# An antibody Fv against a bacterial anti-sigma factor antagonist

The target, an anti-sigma factor antagonist: MEIKKIDKKKFIIVKVSGRLDASTAPLYEEKCRSFIVEGHNKMIIDLNDLEYISSAGLRSILSIGKKIKSNNGKYLFCNLQPMVSDVFKISGFNAIFPVFNTLEDAIEEI

The starting Fv, numbered sequentially along each chain: VH: EVQLLESGGGVVQPGGSLRLSCAASGFTFRFYAMNWVRQAPGRGLEWVSAISEDEGSTYYADSVKGRFTISRDNSKNTLYLQMNSLRAEDTAVYYCAKNVISVVGGLLHESMDYWGQGTLVTVSS VL: DIVMTQSPLSLPVTPGEPASISCRSSQSLVDSYGNTNLDWYLQKPGQSPQLLIYLASYRASGVPDRFSGSGSGTDFTLKISRVEAEDVGVYYCMQGYNHLYTFGQGTRLEIK

Structure prediction before any mutation:
């Protein structure tokens, strides 16, 4: 799993690639918490290159979401591949996090 | 409809081996963690083992560590339990069970929402 | 390991009357995410277990509203407001803390 941050001054884009599972979820949490400590409370999570997510990955997203919400921030998702999109739907994540088809759509809403 | 069907039970001598299978249907198998739970005759439920959706994490009860190996084949929608060095106390009906994935009240809920019918393993001494 | 202790182990009930089953854990079941990882399962005679209650107090799909769960930390209760004949079976509490599940001994509910 790789995580890349793109700083856009008023928000960041966080690109996550590979797999978000039990072995990588701690890295996702660590990286996103460090971005929050740096003052970034508006994040677009670009999942274009994320091929897989497990329940541990979902839990890590929830954990970061709670922190961003407590800071009155924004936490948006985009470019979900079919498998990840289906997992968001069956878990109910679509009901609690804004999900966009494209990065451009997410940028318009952040 | 979710269905889980265990097979591979039978009679085996102490020290022997068996491999259990659980065929899954009615849901997208690779999205869900899976469990084995056993019940000795006339006794309560005992959790045995769990495996993550991606096979990356396995968990075992202390009573079976080093003797049992959980695995899955997501291309065949099948969960397995390889049981080695079997003992009399391993005699039980073995159930497979599917975890749920759902957000409730901002929390992830992962209970065992569907169970198979079980397969009987008898370790005769 | 977390030990789950149920009481009573046998519970004869007159139909139409309430029933209450207690479950106690050897340590808190609240995890680092704030989950209270306590489930209740019912095993009816000759059947596989079925989920009744999760996260201590939420009813699983299709479970009648006469079933309710409560408690937090280490002390939990399953209540049936009015027992029906179909409620006969063995009730198990289960902890799911840190992916290492443990069941209570079971409580056999019978119609007297």
């Amino acid at each position: 799993m790789e995580i890349k941050k793109i700083d856009k001054k008023k928000f960041i884009i966080v690109k996550v690639s590979g797999r978000l599972d039990a072995s990588t979820a701690p890295l996702y949490e660590e990286k996103c918490r460090s971005f929050i400590v740096e003052g970034h409370n508006k994040m677009i999570i670009d999942l274009n290159d994320l091929e897989y997510i497990s329940s541990a990955g979902l839990r890590s997203i929830l954990s970061i979401g709670k922190k961003i919400k407590s800071n009155n921030g924004k936490y948006l998702f985009c470019n979900l591949q079919p498998m990840v999109s289906d997992v968001f739907k069956i878990s109910g994540f679509n009901a609690i996090f804004p999900v966009f088809n494209t990065l451009e759509d997410a940028i318009e809403e952040i | 409809e979710v269905q889980l069907l265990e097979s591979g039970g039978g009679v085996v001598q102490p020290g022997g081996s068996l491999r259990l299978s659980c065929a899954a249907s009615g849901f997208t198998f690779r999205f869900y963690a899976m469990n084995w739970v056993r019940q000795a005759p006339g006794r309560g439920l005992e959790w045995v083992s769990a495996i993550s959706e991606d096979e990356g994490s396995t968990y075992y009860a202390d009573s079976v560590k080093g003797r049992f190996t959980i695995s899955r084949d997501n291309s065949k929608n099948t969960l397995y339990l390889q049981m080695n060095s079997l003992r009399a106390e391993d005699t039980a009906v073995y159930y497979c069970a599917k975890n749920v994935i759902s957000v409730v009240g901002g929390l992830l809920h992962e209970s065992m929402d569907y169970w198979g019918q079980g397969t009987l393993v008898t370790v005769s001494s | 390991d977390i030990v789950m202790t149920q009481s009573p182990l046998s519970l004869p009930v007159t139909p139409g009357e309430p029933a209450s089953i207690s479950c106690r854990s050897s340590q808190s079941l609240v995890d680092s995410y704030g989950n209270t990882n306590l489930d209740w399962y019912l095993q009816k005679p000759g059947q596989s277990p079925q989920l009744l209650i999760y996260l201590a107090s939420y009813r699983a799909s299709g479970v009648p509203d006469r079933f309710s769960g409560s408690g937090s930390g280490t002390d939990f209760t399953l209540k049936i407001s009015r027992v029906e004949a179909e409620d006969v079976g063995v009730y198990y509490c289960m902890q799911g803390y840190n992916h290492l599940y443990t069941f209570g001994q079971g409580t056999r509910l019978e119609i007297k």

All structures and binding effects described here were computed, and none was measured.

## The heavy-chain loops

The effect of heavy-chain Y32R on predicted binding, judged against the starting design as the reference, was a large reduction. The tyrosine, in CDR-H1, had packed against target I90, whereas the arginine variant could not be placed reliably on the target. A flexible, charged side chain was presumably a poor partner for that helical isoleucine.

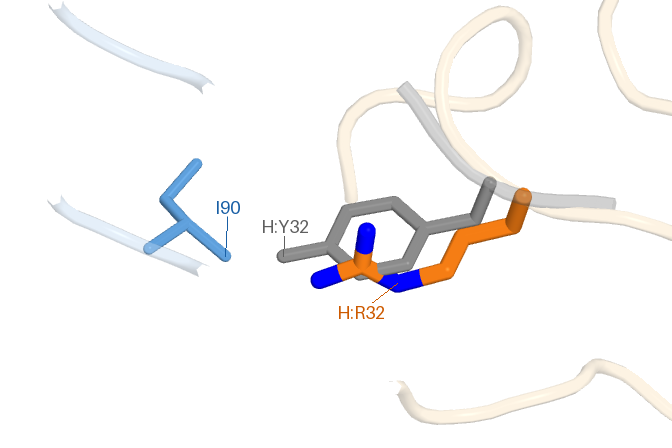
Heavy-chain Y32R beside target I90, with the old side chain in gray, the new one in orange and target residues in blue. Throughout, dashed lines are the polar contacts of just the one model drawn; some don't hold up in repeat predictions, and the text doesn't count them.

Heavy-chain G106N was probably a neutral change in predicted binding and was not kept. This CDR-H3 glycine had only grazed target L62 and K66, and the asparagine similarly grazed L62 and K69, so little was gained or lost.

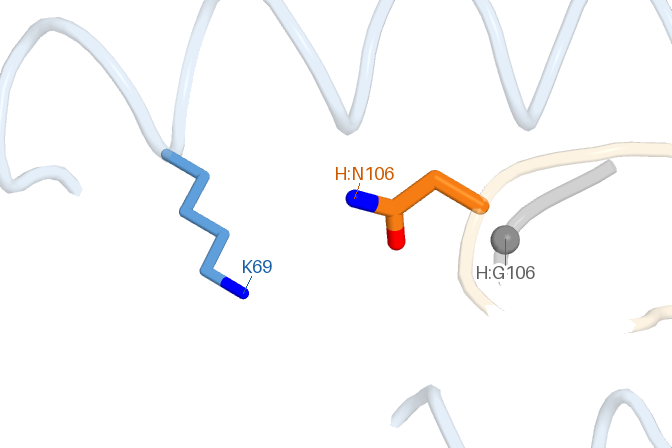
Heavy-chain G106N with target K69.

The heavy-chain E110R substitution hurt predicted binding and was dropped. The CDR-H3 glutamate had hydrogen-bonded to target S55 and formed a salt bridge with R59. Arginine made neither interaction and put a positive charge close to R59, so repulsion was a likely cause.

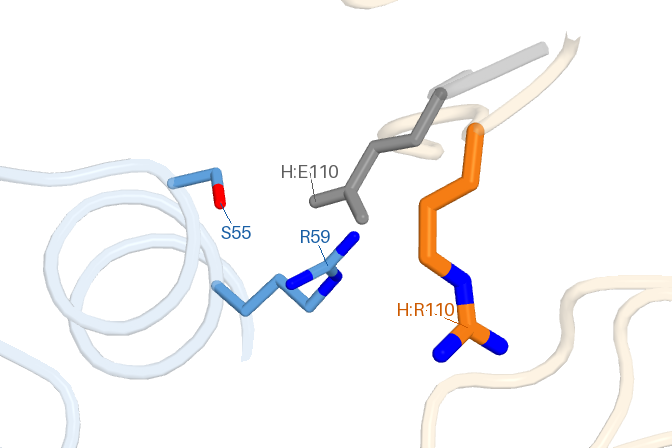
Heavy-chain E110R with target S55 and R59.

With heavy-chain S102H, predicted binding worsened, and the reference stood. The serine had lightly touched target S91, and the histidine found no lasting contact. Elsewhere in CDR-H3, V103 lost its backbone hydrogen bond to target S91, E110 lost its salt bridge, and L108 moved from target S55 toward L62. The cost may have come indirectly, through a shift in the loop.

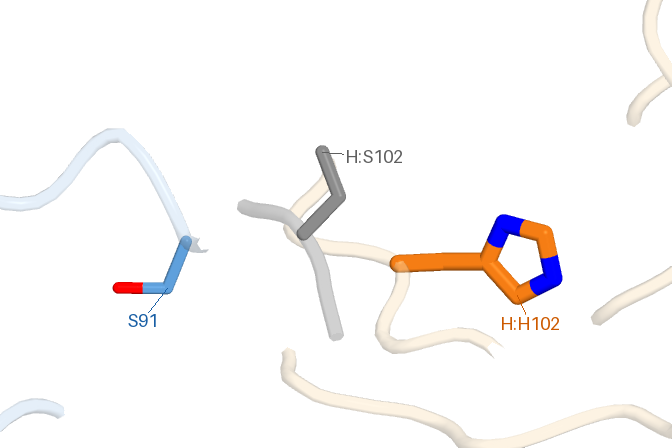
Heavy-chain S102H with target S91.

With heavy-chain F31Y, S102L and G106L and light-chain Y101K included together, the binder was expected to outbind the reference, and this variant took its place. Heavy-chain Y31 kept the phenylalanine's packing on target M83, D86, V87 and I90, while its hydroxyl allowed a hydrogen bond to D86. Heavy-chain L106 packed against target K66 and F97, a reach that glycine lacked. Heavy-chain L102 and light-chain K101 made no stable contact.

As with S102H, heavy-chain V103 lost its backbone hydrogen bond and L108 exchanged target S55 for L62, so those shifts alone need not be harmful. The new contacts at heavy-chain 31 and 106 were plausible sources of the gain, but no substitution could be credited separately.

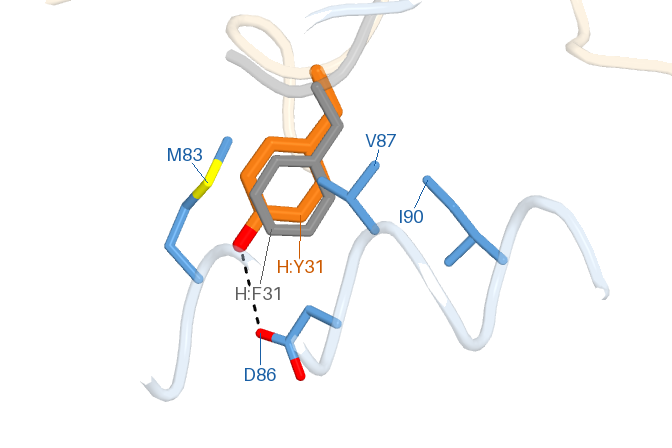
Heavy-chain F31Y with target M83, D86, V87 and I90.

Put simply, heavy-chain E110L made the binder stick more tightly in the prediction, and it was carried forward. Leucine gave up the hydrogen bond to target S55 and the salt bridge to R59, packing on S55 instead. Meanwhile heavy-chain I101 packed on target I90, and V103 regained its backbone bond to target S91. The salt bridge was therefore dispensable, perhaps because it scarcely repaid the cost of stripping water from the glutamate. That reading also suggested that E110R had suffered more from adding a positive charge than from removing a negative one.

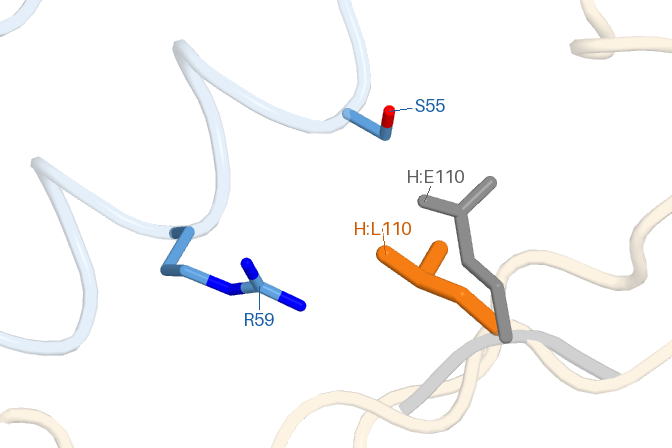
Heavy-chain E110L with target S55 and R59.

Heavy-chain L108F reduced predicted binding relative to the reference and was set aside. The leucine had lain against L58, R59 and L62 of a target helix. Phenylalanine kept L58 and L62 and reached S55 and F93, but left R59. Light-chain Y33 gained a backbone hydrogen bond to target K66, while heavy-chain L106 lost target F97. The ring may have been too bulky to fit without displacing its neighbours.

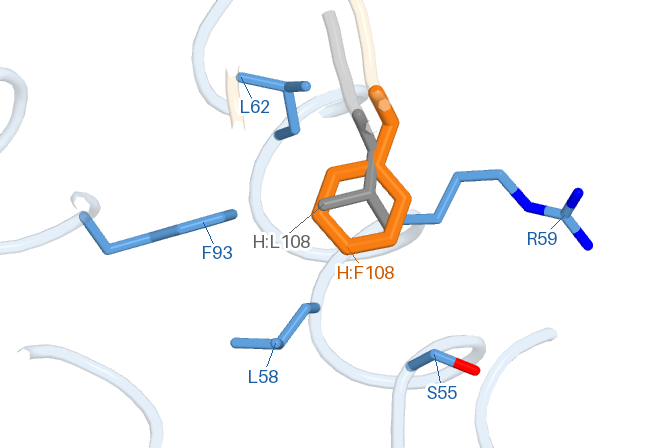
Heavy-chain L108F with target S55, L58, R59, L62 and F93.

Heavy-chain E55L, in CDR-H2, probably made a better binder according to the prediction, and it joined the reference. Neither residue held a contact with the target, so the contacts did not explain the gain.

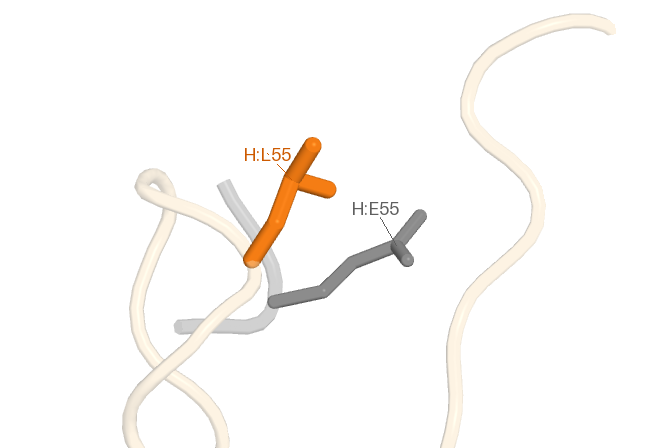
Heavy-chain E55L, with no target residue near enough to be drawn.

## The helical face and the light-chain loops

Combining heavy-chain L106I, L107I and L108P with light-chain Y33F badly hurt predicted binding, and the set was discarded. In the reference, heavy-chain L106 had packed on target K66, K69 and F97, L107 had brushed L62, and L108 had covered S55, L58, R59 and L62. Light-chain Y33, in CDR-L1, had packed on target E29, R59 and S63 and hydrogen-bonded to E29. The variant had no dependable binding pose. Proline and the β-branched isoleucines could have distorted CDR-H3, and phenylalanine lacked the tyrosine's hydroxyl, but these effects could not be separated.

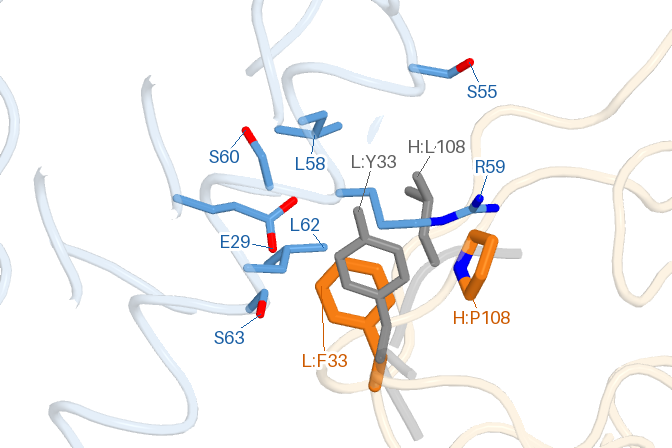
Light-chain Y33F and heavy-chain L108P laid onto the earlier design's pose, with target E29, S55, L58, R59, S60, L62 and S63.

For heavy-chain Y31D, L102Y and L108E with light-chain Y33D, the computed verdict was much worse binding, and none was retained. Again no trustworthy arrangement emerged. Heavy-chain L102 had merely skimmed target S91, but the other substitutions put carboxylates where ring or leucine packing had been. In the old pose, heavy-chain D31 would have faced target D86, light-chain D33 would have approached E29, and heavy-chain E108 would have met L58 and L62. Repulsion and buried charge were both reasonable suspects.

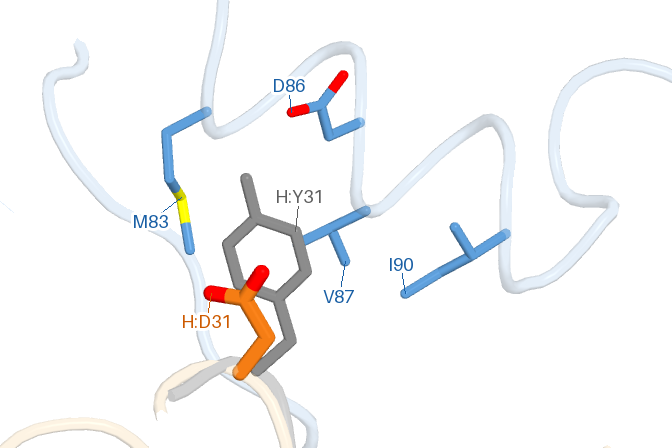
Heavy-chain Y31D laid onto the earlier design's pose, with target M83, D86, V87 and I90.

With light-chain H99D, the binder was expected to track the reference closely, and the histidine stayed. This CDR-L3 residue had been at the fringe of target R59, and aspartate formed no persistent contact despite its complementary charge. Heavy-chain Y31 lost its packing on target V87 at no evident cost.

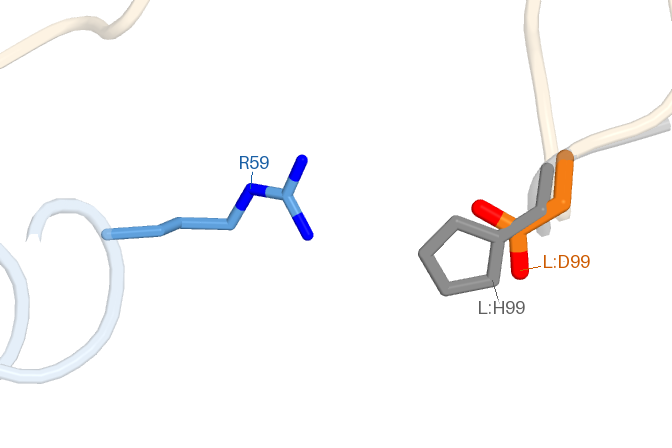
Light-chain H99D with target R59.

Heavy-chain Y31I, L102S and L110E with light-chain V30L made the modelled binder stick far less tightly, leaving the reference unchanged. Heavy-chain I31 kept target V87 and I90 but lost M83 and D86, including the hydrogen bond. Heavy-chain S102 still only grazed target S91, E110 recovered its polar bonds to S55 and R59, and light-chain position 30 stayed out of contact.

Heavy-chain Y32, V103 and L106 also lost packing on target I90, S91 and K69 respectively. New contacts from heavy-chain V103 to target G92 and from light-chain Y33 to K66 did not compensate. Undoing E110L and removing the ring at heavy-chain 31 may both have contributed.

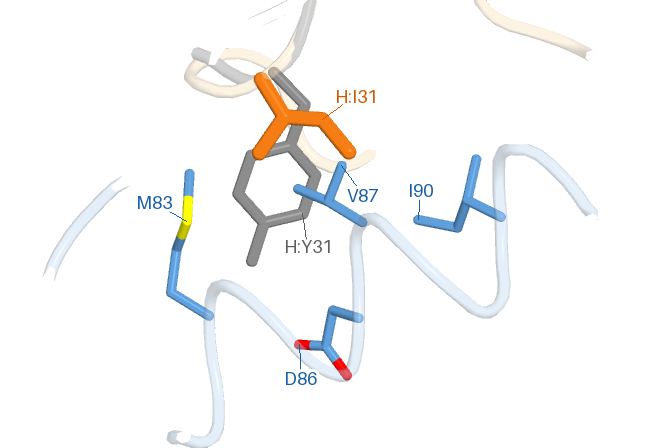
Heavy-chain Y31I with target M83, D86, V87 and I90.

The effect of light-chain N35S on predicted binding was an improvement, and the variant became the reference. The CDR-L1 asparagine had lightly touched target R59, and serine made no regular contact. Heavy-chain Y31 lost target V87, and heavy-chain D54 lost its backbone hydrogen bond to target Y52. Nothing in these contacts accounted for the benefit.

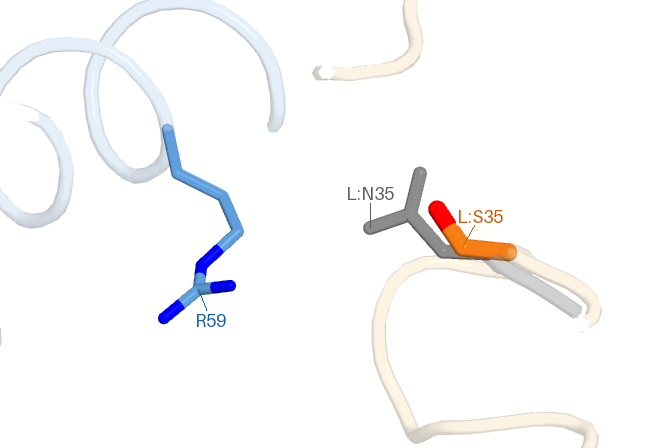
Light-chain N35S with target R59.

## Around target S55 and I90

Heavy-chain E53Q probably made a far worse binder according to the prediction, and it was not adopted. The CDR-H2 glutamate had packed on target S54 and hydrogen-bonded to both the backbone and side chain of S55. Glutamine only brushed Y52, S54 and S55. Heavy-chain V103 shifted from target S91 to G92 and L106 lost F97, although both heavy-chain L106 and light-chain Y33 gained backbone bonds to target K66.

Because the substitution hardly changed size, the carboxylate itself seemed to matter. Target S55 lay at the start of a helix, where exposed backbone NH groups tend to favor a negatively charged acceptor.

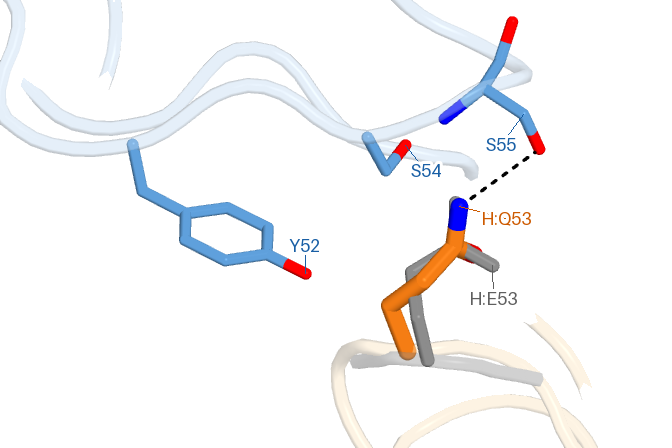
Heavy-chain E53Q with target Y52, S54 and S55.

The heavy-chain substitutions Y31T, I101D, L102Y and L108R together hurt predicted binding severely and were rejected. The variant could not be positioned with any certainty. Threonine removed the ring that had packed on target M83, D86 and I90, and aspartate put a charge where isoleucine had skirted L58, I90 and S91. Tyrosine added bulk near target S91, while arginine replaced a leucine lying against L58, R59 and L62. Any of these could have been responsible.

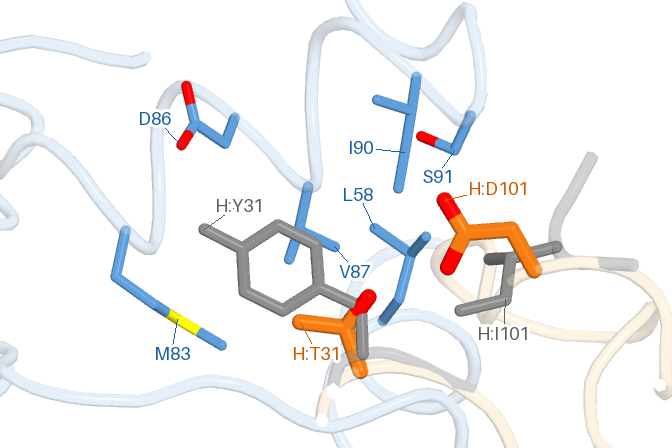
Heavy-chain I101D and Y31T laid onto the earlier design's pose, with target L58, M83, D86, V87, I90 and S91.

## The complex as a whole

The best design was the reference established by light-chain N35S. It also carried heavy-chain F31Y, E55L, S102L, G106L and E110L and light-chain Y101K. It was predicted to bind far better than the starting Fv, with a confidently modelled interface.

Its sequence: VH: EVQLLESGGGVVQPGGSLRLSCAASGFTFRYYAMNWVRQAPGRGLEWVSAISEDLGSTYYADSVKGRFTISRDNSKNTLYLQMNSLRAEDTAVYYCAKNVILVVGLLLHLSMDYWGQGTLVTVSS VL: DIVMTQSPLSLPVTPGEPASISCRSSQSLVDSYGSTNLDWYLQKPGQSPQLLIYLASYRASGVPDRFSGSGSGTDFTLKISRVEAEDVGVYYCMQGYNHLKTFGQGTRLEIK

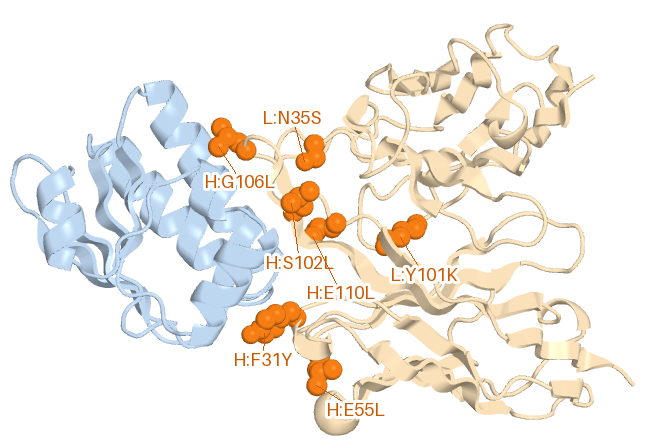
The whole final complex, with the target in pale blue, the binder in pale orange and side chains that differ from the start as orange spheres.

The predictions favored a largely nonpolar CDR-H3 against the target's helices: heavy-chain V103 on L62, S91, F93 and I96, L106 on K66 and F97, L108 on S55, L58, R59 and L62, and L110 on S55. Tyrosines flanked this patch, with heavy-chain Y31 on target M83, D86 and I90, heavy-chain Y32 on I90, and light-chain Y33 on E29, R59 and S63. Of these, heavy-chain Y32, L108 and L110 had support from single substitutions. The clearest polar requirement was the heavy-chain E53 carboxylate at target S55. Heavy-chain L55 and light-chain S35 were also favored, for reasons the contacts left open.

The predictions disfavored arginine at heavy-chain 32 or 110, histidine at 102, phenylalanine at 108 and glutamine at 53. Combinations that put charge or proline into the nonpolar patch also fared poorly. Pairing a charge with target R59 was not needed, since leucine at heavy-chain 110 was predicted to serve better than the salt bridge it replaced.